Designing a minibinder against a Terribacillus glyoxalase-family protein

The surface this binder covers is made of two helices, the edge of a strand and the loops beside them, with hydrophobic side chains set among charged ones. It belongs to a glyoxalase/fosfomycin resistance/dioxygenase domain-containing protein from Terribacillus.

The target sequence: MFKIELFVHKLSASVVFYRCLLGKGCTAHDEKSALFKAEGSGSLLLTDEAVLHADHYFASMAESRKGKGVELILPVDDVEMVYNKFKNIYPDHIESKIIARPWGKLDFRVIDPDGYYVRVTS

The starting binder, 85 residues long: SLIAKMIATDENGKTIEAEFEFDENEDDKVKDILKKEAGLKKKDMKIIFEPGEDNGNPNEVEVLFKVKVKGQKKPVRVKLTISPQ

Structure prediction before any mutation:
């Protein structure tokens, strides 16, 4: 349904981060962006914030907290497996450890390199 | 702390290997290594991230990319393997 674009400070850092969460590589795009596609569903485009020219709506975003008021919800096939891998690589990026929710889902919560909040769920 | 292990193959098939701390400057570090080891100019390099497969190792992340170099027909192909120290 939605395709989401995140403007990021360092593209390489964000690519490694989402590669770790998704277990799949990005599609080659260009030197300033990387695209992660899910089969039959949304996509995540990571774009180097340096492409933002002075009249862009987001031109001042690099100086403020990114993603305020937005939570990205990332469904994965095996939340426990992803959590255990993610904890080994990015322990300091875990905001909420894996927990079973009353609505029958498992999730954990992470903060990406730019401060974007991600819920990783079953 | 995370360590990046770099394996690159230049246009002539020569292998370049390096290791560095993984931080927010990996693209600059890769370019610096290619400048030093292959005689390339940083201004001529463009990094394009490529698809890859999960290798099943829960303690590392692999990232593939090509470095397109002005004046070269073949890109330099690079693999970074990032793992805890």
């Amino acid at each position: 349904m939605f395709k989401i674009e995140l403007f990021v400070h360092k593209l390489s850092a964000s690519v490694v981060f989402y590669r770790c969460l998704l277990g799949k590589g990005c599609t080659a795009h260009d030197e300033k962006s990387a695209l992660f596609k899910a089969e039959g569903s949304g996509s995540l485009l990571l774009t180097d914030e340096a492409v933002l020219h002075a009249d862009h709506y987001f031109a001042s975003m690099a100086e403020s907290r990114k993603g305020k008021g937005v939570e990205l919800i990332l469904p994965v096939d095996d939340v426990e497996m992803v959590y255990n891998k993610f904890k080994n690589i990015y322990p300091d990026h875990i905001e909420s450890k894996i927990i079973a929710r009353p609505w029958g889902k498992l999730d954990f919560r992470v903060i990406d390199p730019d401060g974007y909040y991600v819920r990783v769920t079953s | 702390s995370l360590i990046a292990k770099m394996i690159a193959t230049d246009e002539n098939g020569k292998t370049i290997e390096a290791e560095f701390e993984f931080d927010e400057n990996e693209d600059d570090k890769v370019k610096d290594i290619l400048k030093k080891e292959a005689g390339l100019k940083k201004k001529d390099m463009k990094i394009i991230f490529e698809p890859g497969e999960d290798n099943g190792n829960p303690n590392e992340v692999e990232v593939l990319f090509k470095v397109k170099v002005k004046g070269q027909k073949k890109p330099v192909r690079v693999k970074l393997t990032i793992s805890p120290q």

All structures here are modeled, so every binding effect is a prediction and not a measurement. Each variant mutates the binder and is compared with the working design, the best so far. Mutations come in pairs, so neither alone can take the credit or blame.

Problem: True or false: with E50Y+L64Q, binding is weaker than in the starting design.

Solution: True, it is predicted to bind less well. Binder loop residue E50 grazes target C26 and A28, whereas tyrosine finds no lasting contact. Strand position 64 has none before or after, so the contacts explain little. The starting binder remains the working design.

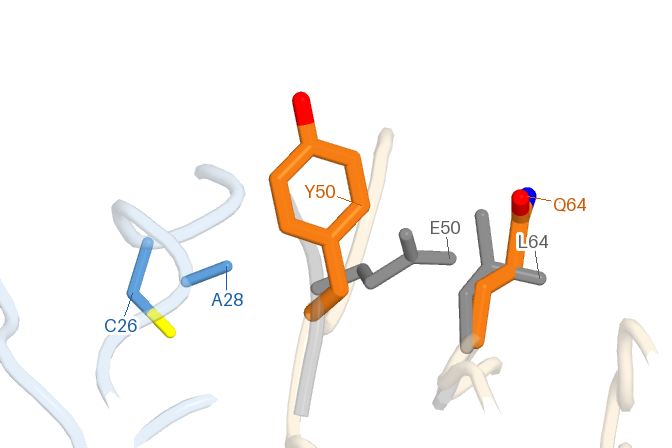
E50Y+L64Q with target C26 and A28, showing old side chains in gray, new ones in orange and target residues in blue. Here and below, any dashes link polar atoms that lie close in one sampled model; the text counts only contacts that most of the models share.

Problem: Is F49R+E53V favorable or unfavorable for binding?

Solution: Unfavorable, by prediction. On the binder's third strand, F49 rests against target L11, S12 and V15, while arginine meets V15 and C26. Binder loop position 53 trades light contact with target R19 and G23 for a backbone hydrogen bond to R19, but neighboring D54 loses its backbone bond to target G23. A charge may suit the largely nonpolar patch under position 49 poorly.

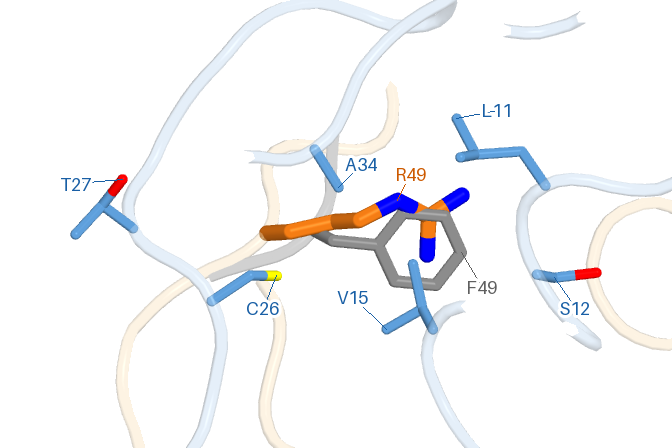
F49R with target L11, S12, V15 and C26.

Problem: Real talk, is F49I+E60F bad news for binding?

Solution: Yes, predicted binding suffers badly. Beforehand, binder F49 covers target L11, S12 and V15, and the loop backbone at E60 hydrogen-bonds to target K85. The variant cannot be placed reliably, so any harm from losing the ring at 49 is an inference.

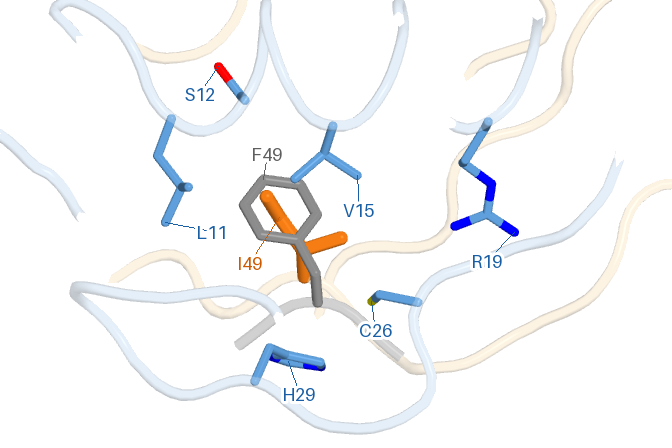
F49I with target L11, S12, V15 and H29.

Problem: Could E53R+P58A boost the binder's affinity?

Solution: No, it is expected to reduce binding sharply. In the binder's long loop, E53 skims target R19 and G23, and the P58 backbone hydrogen-bonds to target N88. No dependable pose emerges afterward. Arginine might repel target R19, and alanine might loosen the loop.

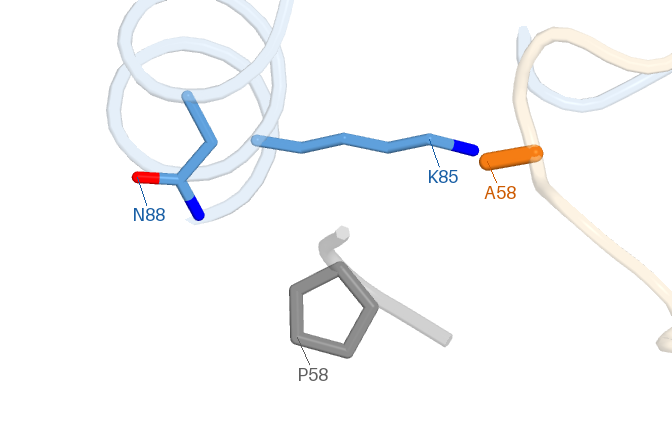
P58A laid onto the earlier design's pose, with target K85 and N88.

Problem: Any binding penalty from P51Q+P58N?

Solution: None is predicted, and no bonus either. Binder loop position 51 swaps packing against target C26 and T27 for a backbone hydrogen bond with C26. Binder N58 keeps the backbone bond to target N88, which evidently needs no proline, and also leans on target K85. The working design stays unchanged.

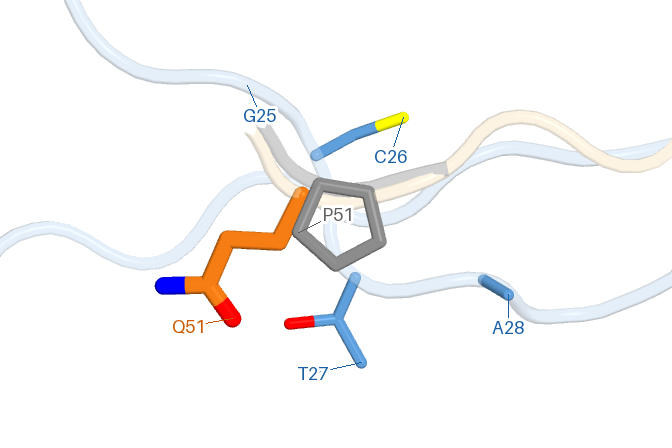
P51Q with target G25, C26, T27 and A28.

Problem: Claim: D27G+E50K binds better than the working design. Agree or disagree?

Solution: Disagree; it is computed to bind worse. In the binder's first helix, D27 brushes target K10 and S12, and glycine only S12. Binder position 50 keeps its faint contact with target C26 but loses A28. Such small changes leave the cause unclear, though glycine can destabilize a helix.

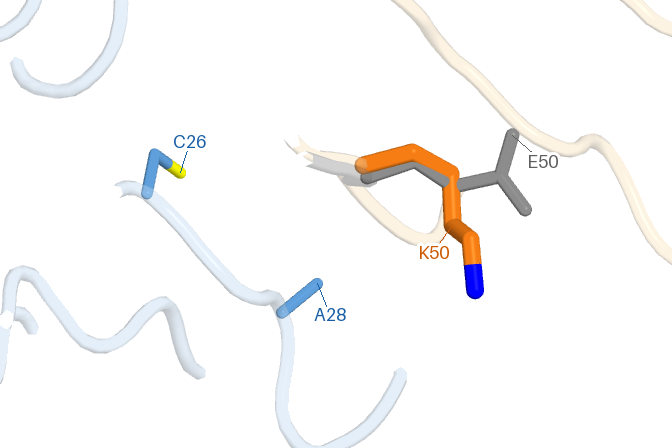
E50K with target C26 and A28.

Problem: True or false: with L2N+V61L, binding is weaker than in the working design.

Solution: False; predicted binding improves, and both mutations are kept. On the binder's first strand, N2 retains leucine's packing against target I89 and adds a hydrogen bond to its backbone. On the fourth strand, V61 touches target V16, R19, C20 and I89, while leucine settles on C20 and I89.

Elsewhere, binder F22 reaches target Y90, and binder D27 gains a salt bridge to target K10 and a hydrogen bond to S12. These additions may outweigh the losses, which include binder I82's packing against target V16.

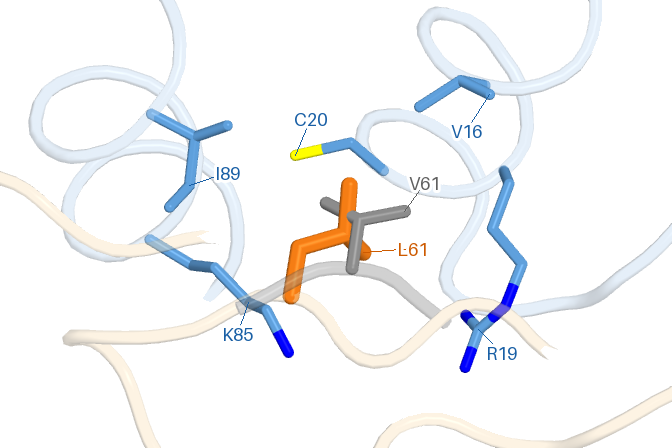
V61L with target V16, R19, C20 and I89.

Problem: Would N25A+N59F be favorable or unfavorable for binding?

Solution: Strongly unfavorable in the model. Both binder loop asparagines make hydrogen bonds, N25 to target K10 and N59 to target N88. Neither new side chain can do that, a plausible cause, although the variant has no trustworthy pose to inspect.

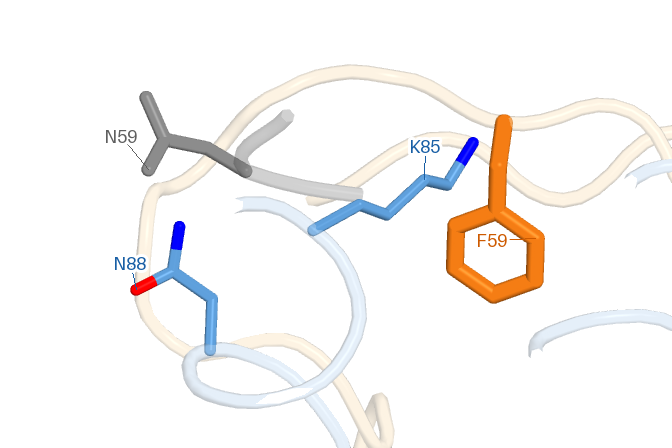
N59F laid onto the earlier design's pose, with target K85 and N88.

Problem: Is I47F+L64V bad news for binding?

Solution: Yes, computed binding falls steeply, and the binder's placement becomes uncertain. Beforehand, binder strand residue I47 only grazes target H29, and L64 has no stable partner. The contacts do not explain the loss.

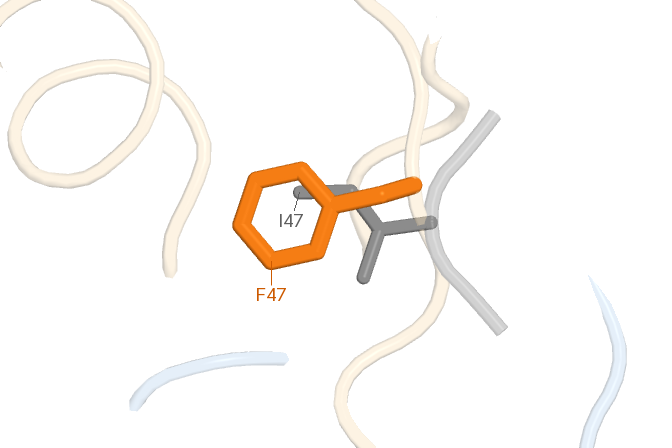
I47F laid onto the earlier design's pose, with no target residue close enough to draw.

Problem: Could E26F+N55M strengthen binding?

Solution: Yes, it is predicted to, and both mutations join the working design. Binder helix residue E26 lies against target S12, and phenylalanine extends that contact to V16. In the loop, M55 gives up asparagine's hydrogen bond to target K85. Covering the hydrophobic valine may more than repay that loss.

Binder E24 and the G52 backbone also gain hydrogen bonds to target H9 and R19, respectively, while binder N2 and F22 lose their packing against target I89 and Y90.

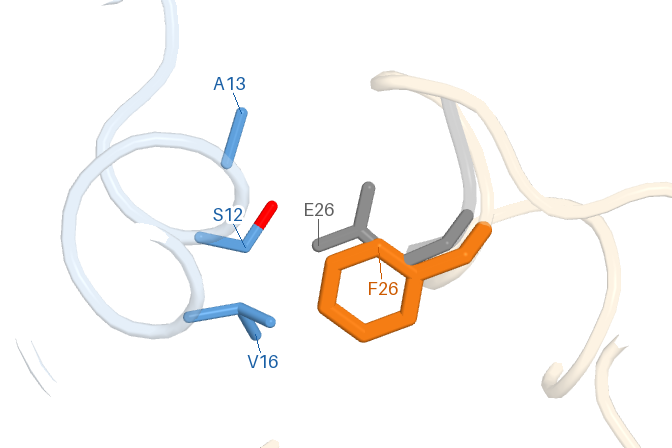
E26F with target S12, A13 and V16.

Problem: Does F26K+N57F carry a binding penalty?

Solution: Yes, a large predicted one. Binder F26 covers target S12 and V16, and the loop backbone at N57 hydrogen-bonds to target K85. The variant finds no convincing pose. Like glutamate before it, charged lysine may suit this spot less well than a ring.

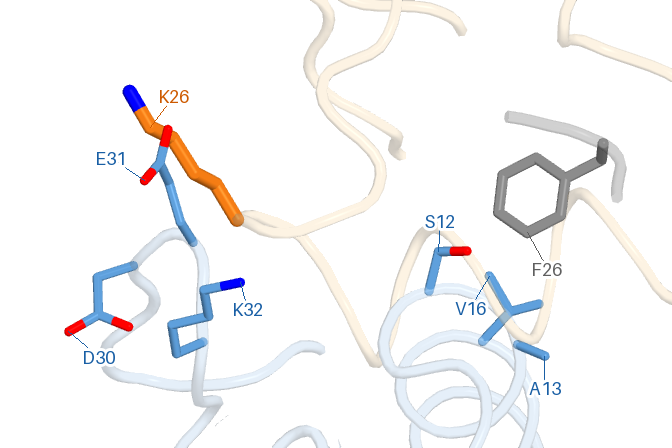
F26K laid onto the earlier design's pose, with target S12, A13 and V16.

Problem: Claim: F22A+I82L makes a better binder. Agree or disagree?

Solution: Disagree; modeled binding is about equal, and the pair is not kept. Binder loop residue F22 now only skims target V16 and Y90, and alanine loses touch. On the fifth strand, either residue at 82 brushes target V16 and I89. Both positions seem peripheral, and binder E24 loses its bond to target H9 at no evident cost.

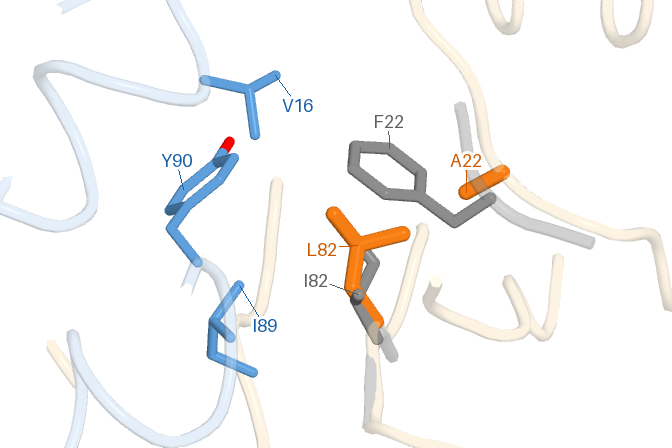
F22A+I82L with target V16, I89 and Y90.

Problem: True or false: with D28W+N59P, the binder no longer binds as well.

Solution: True, expected binding drops. Tryptophan removes the salt bridge from binder helix residue D28 to target K10, and proline at 59 replaces a hydrogen bond to target N88 with packing. The binder's loop also loses G52's bond to target R19 and D54's links to target G23 and K85. New packing by binder I48, P51 and I82 apparently cannot compensate.

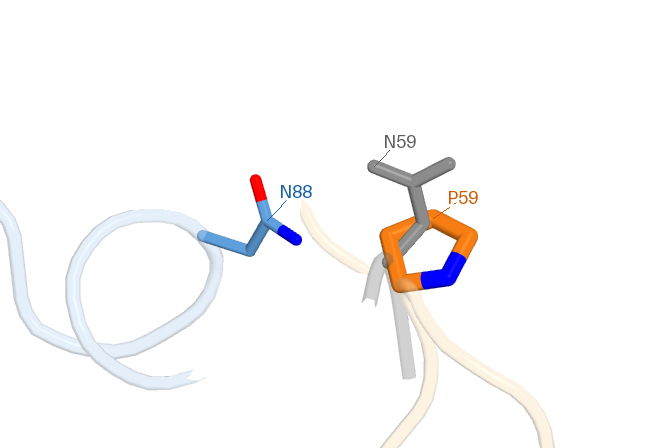
N59P with target N88.

Problem: Is E24Q+L61Q favorable or unfavorable for binding?

Solution: Unfavorable, the prediction says. Binder loop position 24 trades its hydrogen bond to target H9 for glancing contact with K10 and A13. Binder Q61 still meets target C20 and bonds to the V16 backbone, but leaves I89, suggesting that this hydrophobic spot prefers leucine. A backbone bond from binder F49 to target H29 appears, while G52's to target R19 disappears.

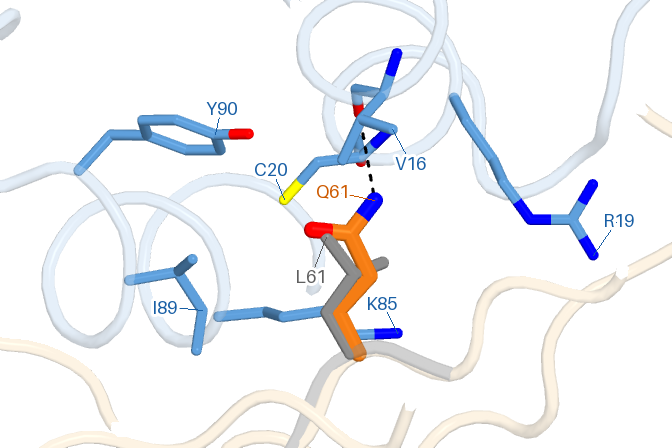
L61Q with target V16, C20 and I89.

Problem: Frankly, is I48F+L64P bad news for binding?

Solution: No, good news: predicted binding rises, and both mutations carry forward. Binder strand residue I48 hardly reaches target H29, whereas the broader phenylalanine lies across H29, D30 and E31. Binder P64 rests against target R19, where leucine had no steady contact.

The binder's E50 backbone also bonds to target R19 in place of G52's. The added packing plausibly outweighs the lost links from binder E24 to target H9 and binder D28 to target K10.

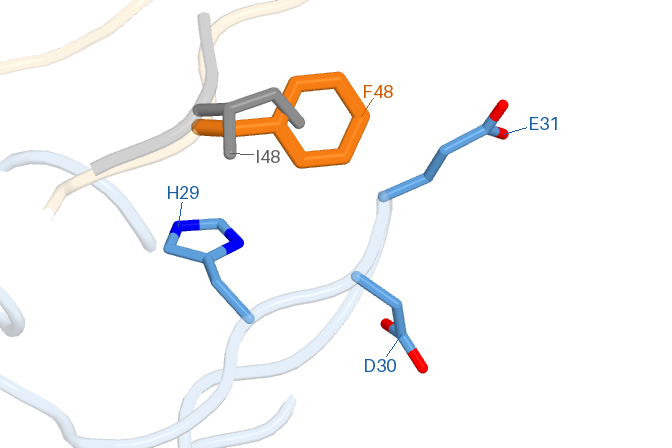
I48F with target H29, D30 and E31.

Problem: Could F49Q+N57E boost affinity?

Solution: No, it is expected to reduce binding. Binder F49 spans target S12, V15, V16 and H29, while glutamine keeps only V15 and a hydrogen bond to the S12 backbone. Binder E57 preserves the backbone bond to target K85, but N59 loses its bond to target N88. Reduced nonpolar coverage may be responsible, despite new contacts from binder G52, G56 and V63.

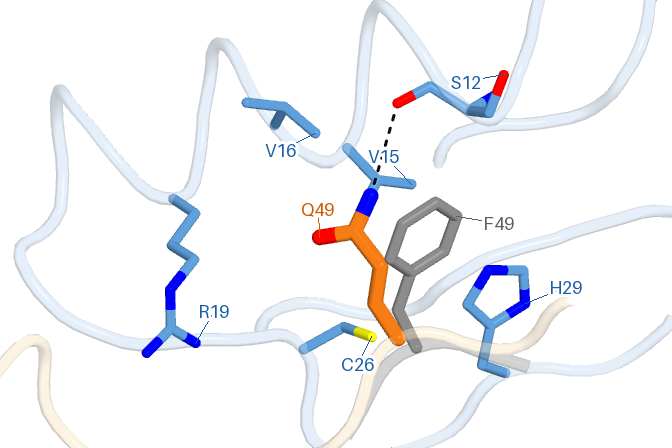
F49Q with target S12, V15, V16 and H29.

The best design overall carries L2N+E26F+I48F+N55M+V61L+L64P. It is predicted to bind far better than the start, with a confidently modeled interface.

Its sequence: SNIAKMIATDENGKTIEAEFEFDENFDDKVKDILKKEAGLKKKDMKIFFEPGEDMGNPNELEVPFKVKVKGQKKPVRVKLTISPQ

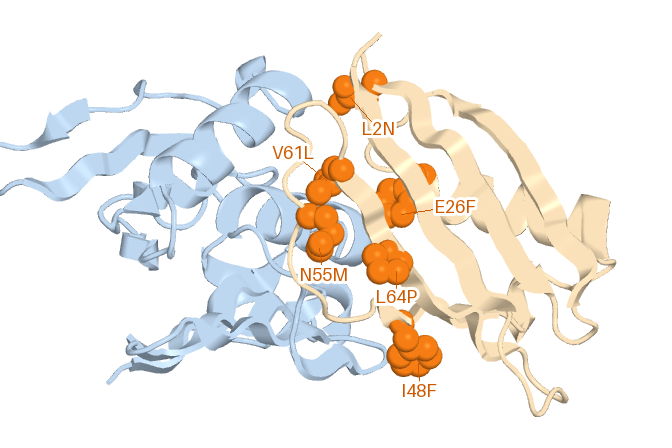
The final complex, with the target pale blue, the binder pale orange and side chains that differ from the start as orange spheres.

For this target, the predictions favor a hydrophobic center. That means aromatic rings at binder positions 26 and 49 over target S12, V15 and V16, another at 48 along target H29 to E31, and an aliphatic side chain such as leucine at 61 against target C20 and I89. Binder V63 and P64 add packing against target V16 and R19.

Around that center they favor polar partners: binder N2 for the target's I89 backbone, N25 for target K10, K46 for target E31, D54 for target K85 and N59 for target N88. The binder's long loop adds backbone hydrogen bonds to target R19, G23, G25, K85 and N88.

With the caution that no mutation is tested alone, the predictions argue against replacing binder F49, putting a charge at 26 or a polar side chain at 61, and removing the hydrogen-bonding side chain at 59.